Q: What surface does this binder cover?

A: It lies across strands, loops and a helical stretch of a PhiE125 gp8 family phage protein from Hyphomicrobiales, where aromatic side chains sit among charged ones. All structures and outcomes here are computed predictions, not laboratory measurements.

Q: The target sequence is: MPAVLLTAPAAEPLGLADAKAYLRLEHDAEDDLVLALIASARDTVERLTRRVLVAQRWRLDAAAPADGVIALKPRPVRDVEEVRVRRPDGGLDAVDPADWRFDWAAERLTLLRPPPVGRIVEIDMACGYGAPEEIPESLRLALRRLVADGFERRSASDGPPADVAGLLAPYRELRL

The starting 67-residue minibinder is: MSDPDDEQERRWRERDREFWEAKQELMRYYWRKNRELYEKLRQLFLDVLETVEERMELLEEFIRKHG

A model of the two together, with the target as the first chain:
């Protein structure tokens, strides 16, 4: 079911100063290009891994399954903040925290007293790895490599960087 | 178990585990005892997306203020 962004990330996963240091740029003339490359790199990594990087908040609307187990996304999920059940009249009932469990390692929610099958459950979550420095090192390096590749391609460089695929492989989901 | 990326993922998850467990125990407690404090505690972390150490400090301060 759809997920709705509640709180956008406060920063890009790779800062402008850090990107410029990696590129060895000591001037500001290309800041707009570098910022665009950072945003493009973030989008590429998030799309290919199906993960969100910098801490952000989401709401998942899920139809209650018979077994009460809901897989959470977007990944990684670091906290389940509240669970609500939508009434037929459109109102919302917050679920007693004692009546649900967040399997922190598996990123699943279990409803201990499941509502009727198909009833919409709203789940507010904190997602992402945290601050930019808390993002796993392989993903942080992939971002830098993508920015550097994009910067070089403007200089007539050709082809995608092969090493980025290796950095992302452990985080990629199987293709459908 | 020698995959470096699996190890990094595991360390990330464990850093937040202590915070999450402490917060959830308090959320369960306040749900029954004081719904205004339940809401204040829940809302405390909606705007704070910081390190685990900073979140633990906020939780401890909340406990000191509201007992």
């Amino acid at each position: 079911m759809p997920a709705v962004l509640l709180t956008a990330p406060a920063a890009e996963p790779l800062g402008l100063a850090d990107a410029k240091a990696y590129l060895r740029l000591e001037h500001d003339a290309e800041d707009d290009l570098v910022l665009a490359l950072i945003a493009s790199a973030r989008d590429t990594v998030e799309r290919l891994t199906r993960r969100v990087l910098v801490a952000q908040r989401w709401r998942l609307d899920a139809a209650a399954p018979a077994d009460g187990v809901i897989a959470l996304k977007p990944r990684p999920v670091r906290d389940v903040e509240e669970v609500r059940v939508r009434r037929p009249d459109g109102g919302l009932d917050a679920v007693d925290p004692a009546d649900w469990r967040f399997d922190w390692a598996a990123e699943r929610l279990t409803l201990l007293r499941p509502p009727p099958v198909g009833r919409i459950v709203e789940i507010d979550m904190a997602c992402g790895y945290g601050a930019p420095e808390e993002i796993p090192e392989s993903l942080r390096l992939a971002l830098r490599r993508l920015v550097a590749d994009g910067f070089e391609r403007r200089s007539a460089s050709d082809g995608p960087p092969a090493d980025v695929a290796g950095l992302l492989a452990p985080y990629r989901e199987l293709r459908l | 178990m020698s995959d470096p990326d699996d190890e990094q993922e595991r360390r990330w998850r464990e850093r937040d585990r202590e915070f999450w467990e402490a917060k959830q125990e308090l959320m369960r407690y306040y749900w029954r005892k004081n719904r205004e404090l339940y809401e204040k505690l829940r809302q405390l972390f909606l705007d704070v997306l910081e390190t685990v150490e900073e979140r633990m400090e906020l939780l401890e301060e909340f406990i000191r203020k509201h007992g």

What does W31Y+R42Q+L46P do?

A: Binder Trp31 covers target Ala94 through Pro97, Arg42 pairs with target Glu82, and Leu46 touches target Arg57. The variant ranks far worse than the start, with no reliable placement. Proline may disrupt the second helix, though its effect is not isolated.

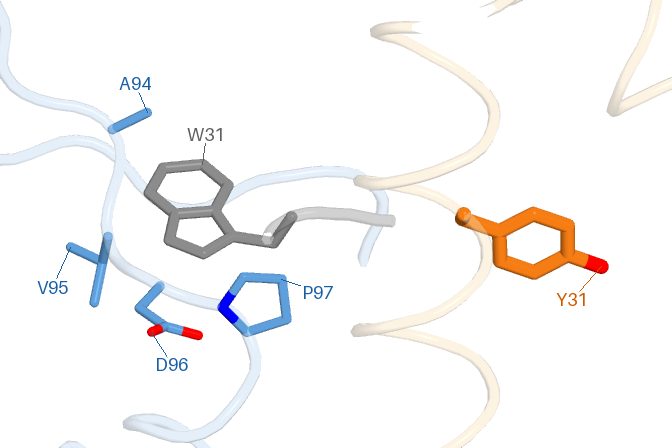
W31Y overlaid on the earlier pose, with the old side chain gray, the new one orange and target Ala94 through Pro97 blue. In every panel, a dashed line is a polar contact in that particular model; the text counts only contacts that most of the models share.

Q: And D16N+R42I+L46R?

A: Besides changing positions 42 and 46, this replaces binder Asp16, which pairs with target Arg78 and touches target Trp104. Predicted binding is much weaker, and the pose is uncertain. Removing salt bridges while putting a positive charge near target Arg57 could explain it.

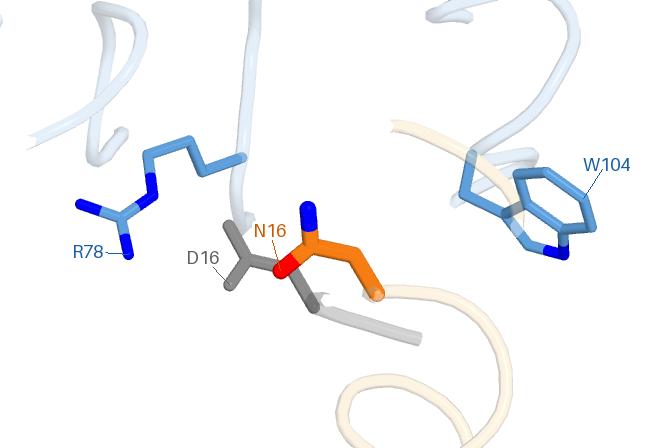
D16N beside target Arg78 and Trp104.

Q: What about E9Y+R32Q+E50D?

A: Binder Glu9 and Arg32 form salt bridges with target Arg51 and Asp96 respectively, while loop residue Glu50 grazes target Arg78 and Glu134. The combination is computed to be highly unfavorable. No dependable pose emerges, perhaps because those charge pairs are removed.

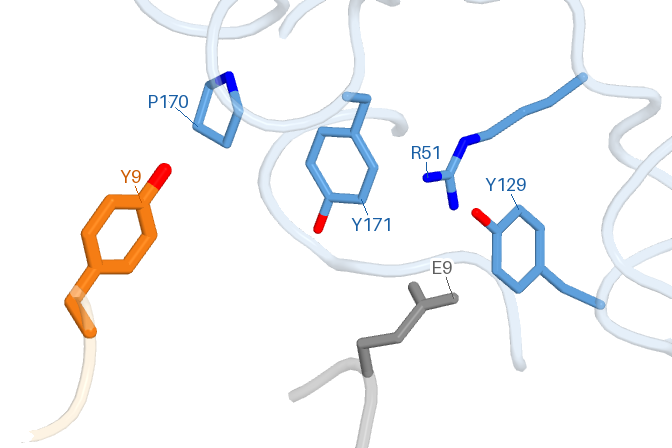
E9Y overlaid near target Arg51, Tyr129 and Tyr171.

Q: And E50D alone?

A: Shortening that loosely engaged side chain leaves the ranking about level, so the start remains the current lead. Binder Asp50 skims target Ala131 and Glu134, and binder Thr51 now meets that glutamate, apparently to little effect.

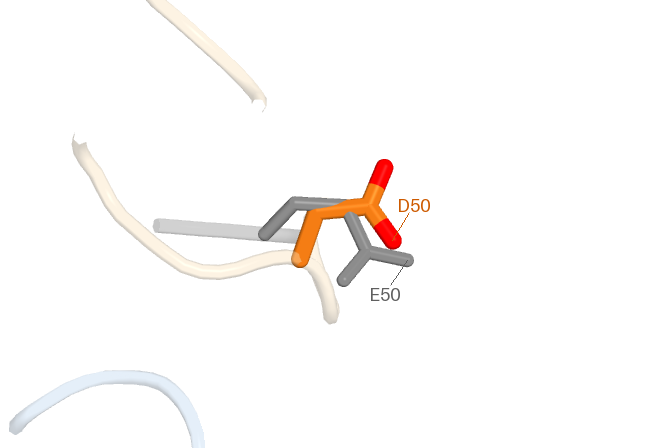
E50D, with no target residue close enough to draw.

Q: How does L46E+R55Q fare?

A: Binder Leu46 rests on target Arg57, and Arg55, in the third helix, sits near the similarly charged target Arg78. The variant ranks much worse and has no clear pose. Losing leucine's nonpolar contact may outweigh any relief from repulsion.

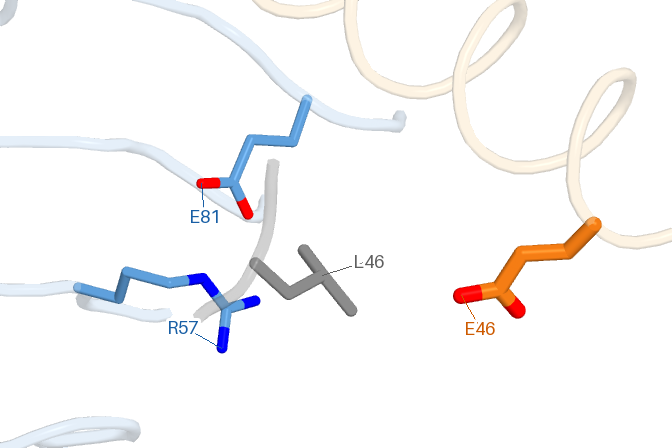
L46E overlaid near target Arg57 and Glu81.

Q: What happens with D5E+R15G?

A: In the binder's first helix, Asp5 hydrogen-bonds to target Ser138, while Arg15 has no consistent partner. Predicted binding weakens greatly, leaving the placement unresolved. The longer acid might misalign that bond, or glycine might loosen the helix.

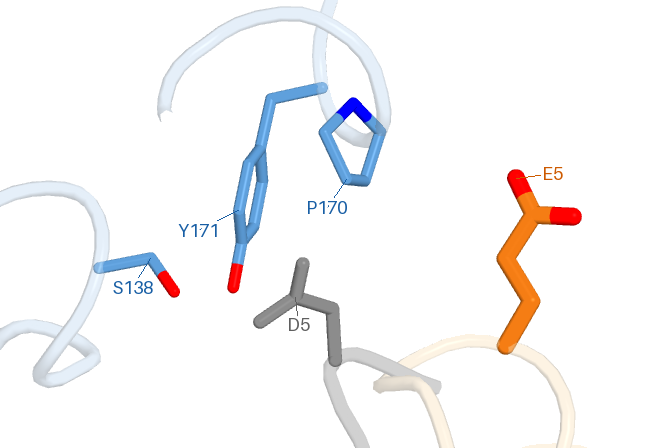
D5E overlaid near target Ser138 and Tyr171.

Q: And Q24L?

A: Binder Gln24, also in the first helix, lies against target Trp100. Leucine ranks far worse, without a trustworthy pose. The polar amide may matter, though the contacts do not show how.

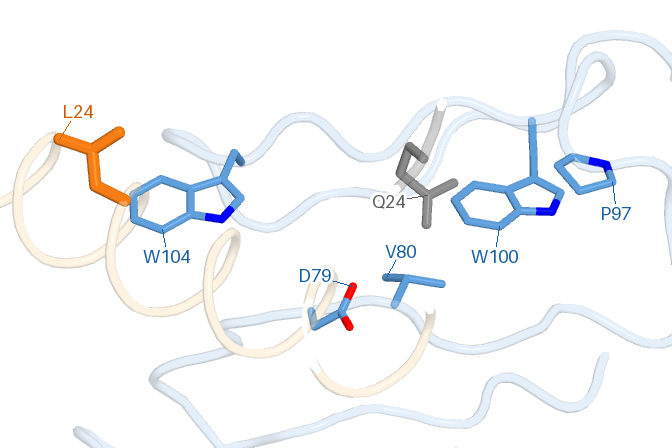
Q24L overlaid near target Val80, Pro97 and Trp100.

Q: What does D16Q do?

A: It replaces the binder aspartate that meets target Arg78 and Trp104. Predicted binding is stronger, making this the current lead. Gln16 keeps the tryptophan contact without the salt bridge. Binder Leu49 and Thr51 gain contacts with target Ala10 and Glu134, while binder Arg13 stops packing against target Trp104. A longer, neutral side chain may sit more comfortably beside that ring.

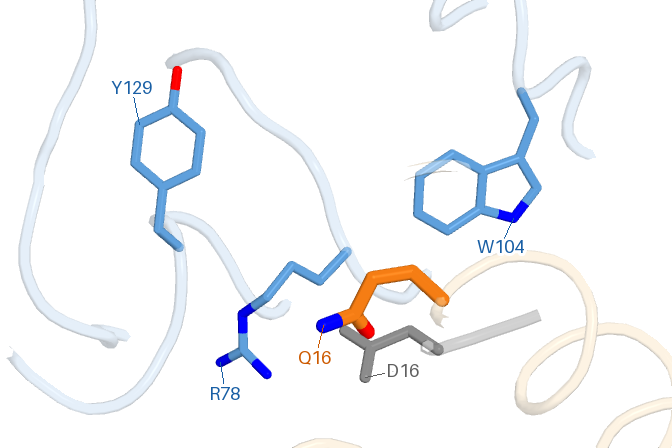
D16Q beside target Arg78, Trp104 and Tyr129.

Q: How about W20F+E50D?

A: Binder Trp20, midway along the first helix, touches target Asp79, Trp100, Phe102 and Trp104, while Glu50 brushes target Glu134. The variant ranks better and becomes the current lead.

Phe20 keeps those partners and adds target Val80, and Asp50 makes a salt bridge to target Arg78 and a backbone hydrogen bond to target Ala131. Binder Lys23 bonds to the target Val80 backbone and binder Gln24 meets target Trp100, although binder Arg42 nears the positive target Arg84. The smaller ring may let the helix settle closer, but neither edit is isolated on this background.

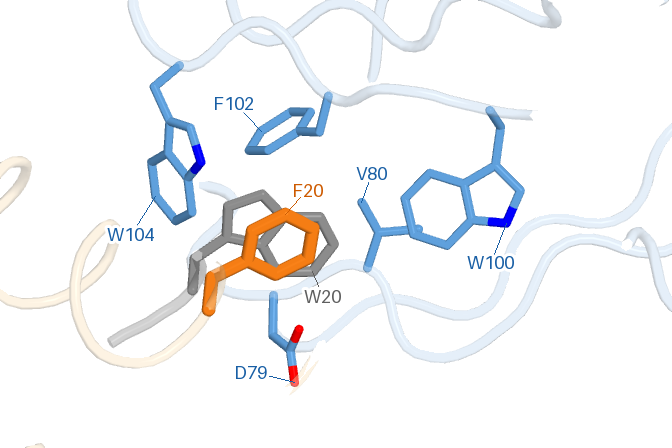
W20F among target Val80, Trp100, Phe102 and Trp104.

Q: And W12M+R13N+M27Y?

A: Binder Trp12 lies against target Pro76, Arg78 and Tyr129, hydrogen-bonding to the tyrosine's backbone. Binder Arg13 pairs with target Glu107, and Met27 touches target Pro97. The set is computed to be very unfavorable.

Met12 contacts target Glu134 instead, Asn13 only grazes target Trp104, and Tyr27 stays on target Pro97. Binder Gln8 also loses its hold on target Pro136 and Glu137. Vacating the tryptophan's site is a plausible cause, but the other edits may contribute.

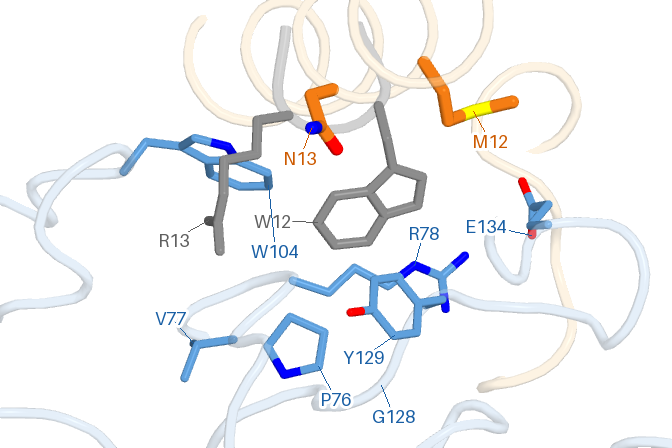
W12M+R13N near target Pro76, Arg78, Trp104, Tyr129 and Glu134.

Q: What about Q24M?

A: Binder Gln24 touches target Trp100 in the current lead. With methionine, predicted binding is far weaker and the placement uncertain. Neither branched leucine nor flexible methionine substitutes, suggesting that this position needs polarity.

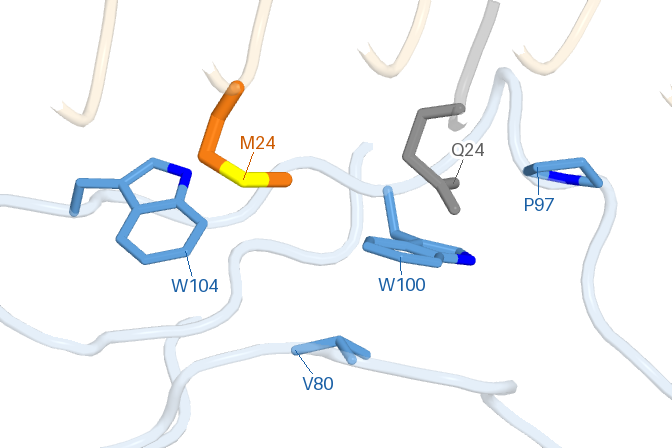
Q24M overlaid near target Pro97 and Trp100.

Q: How does L46F+V52A compare?

A: Binder Leu46 touches target Arg57, and Val52 bonds through its backbone to target Glu134. Predicted binding is essentially unchanged, so neither edit is kept. Phe46 reaches target Arg57 and Glu81, while Ala52 hardly meets target Glu134. A gain and a loss may cancel.

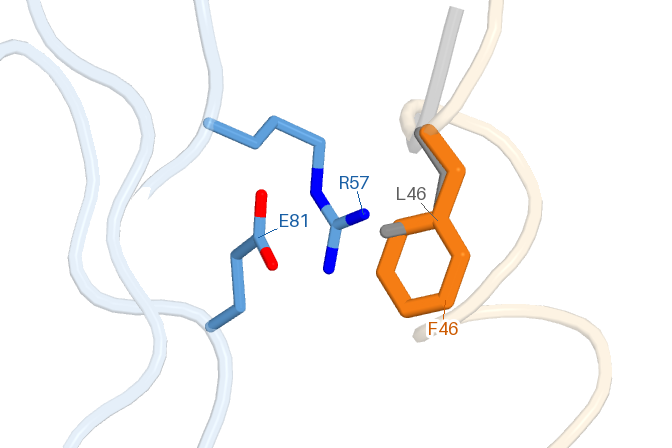
L46F beside target Arg57 and Glu81.

Q: And W31F?

A: Binder Trp31 covers the target loop from Ala94 to Pro97, hydrogen-bonding to its Asp96. The variant ranks about the same, and the current lead stands. Phe31 covers the same loop without that bond, and binder Phe20 loses contact with target Asp79. Ring packing probably matters more here than the hydrogen bond.

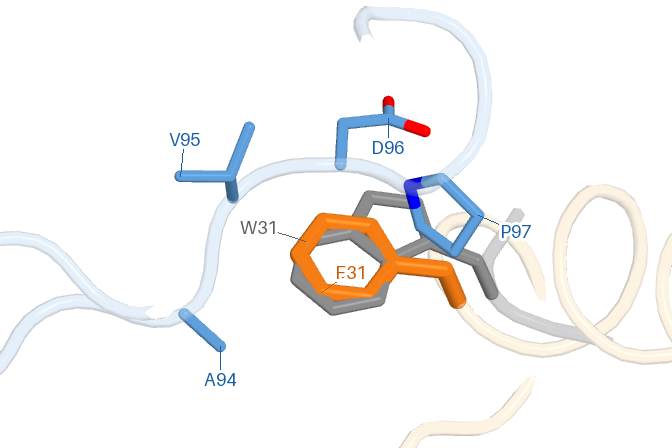
W31F against target Ala94 through Pro97.

Q: What does R28F+R42H do?

A: Binder Arg28 rests on target Pro97 and Ala98, and Arg42 pairs with target Glu82. Each also lies near a target arginine. The variant ranks far worse, with no convincing pose. Their lost contacts may be worth more than the repulsion removed.

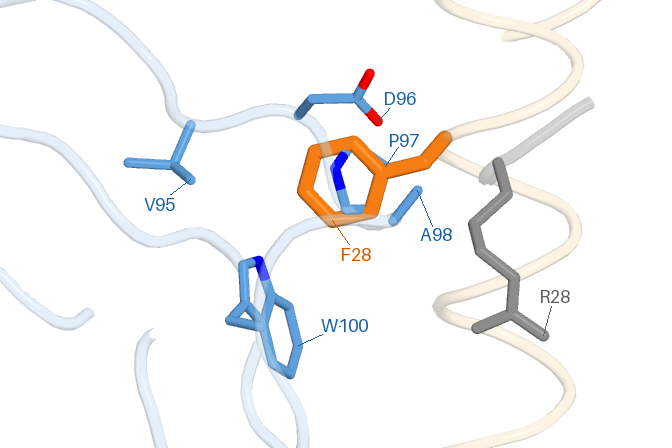
R28F overlaid near target Pro97, Ala98 and Trp100.

Q: And D6S+Q16H+W31F?

A: Binder Asp6 has no regular partner, Gln16 touches target Arg78 and Trp104, and Trp31 covers the target loop around Pro97. The combination is computed to be favorable and becomes the current lead.

Ser6 stays unengaged, while His16 and Phe31 keep their packing partners. Binder Asp5 gains packing against target Ser138, as binder Gln8, Phe20 and Thr51 lose contacts with target Pro136, Asp79 and Glu134 respectively. Since W31F alone is neutral, the gain probably involves the other edits, but the contacts do not clearly explain it.

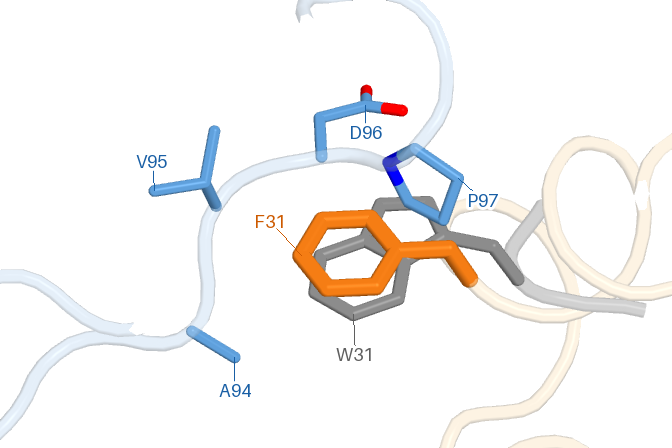
W31F beside target Ala94, Val95, Asp96 and Pro97.

Q: Which design ranks best overall?

A: That one, which ranks far better than the start and carries D6S+D16H+W20F+W31F+E50D. Its modelled interface is confident, and its sequence is: MSDPDSEQERRWRERHREFFEAKQELMRYYFRKNRELYEKLRQLFLDVLDTVEERMELLEEFIRKHG

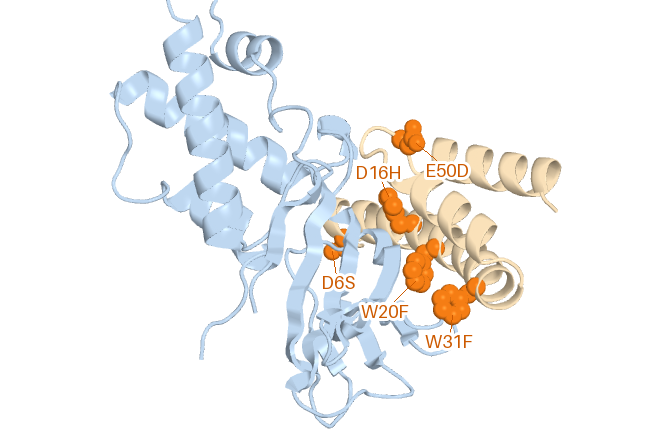
The whole complex, with the target pale blue, the binder pale orange and side chains that differ from the start as orange spheres.

Q: What does this target want from a binder?

A: The predictions favor a row of rings along the binder's first helix. Trp12 sits against target Pro76, Arg78 and Tyr129, Phe20 against target Trp100, Phe102 and Trp104, and phenylalanine or tryptophan at 31 against the target loop around Pro97. Position 16 prefers glutamine to aspartate and accommodates histidine, while 24 prefers glutamine to leucine or methionine.

Around these, the best model hydrogen-bonds binder Asp5 to target Ser138 and pairs binder Arg15, Lys23, Arg32 and Arg42 with target Glu134, Asp79, Asp96 and Glu82 respectively. A nonpolar side chain at binder position 46 suits the spot beside target Arg57.

The predictions most directly discourage those nonpolar replacements of binder Gln24. Replacing binder Trp12, Arg32 or Arg42, charging position 46, or putting proline or glycine into the helices also looks risky, though that evidence comes only from combined edits.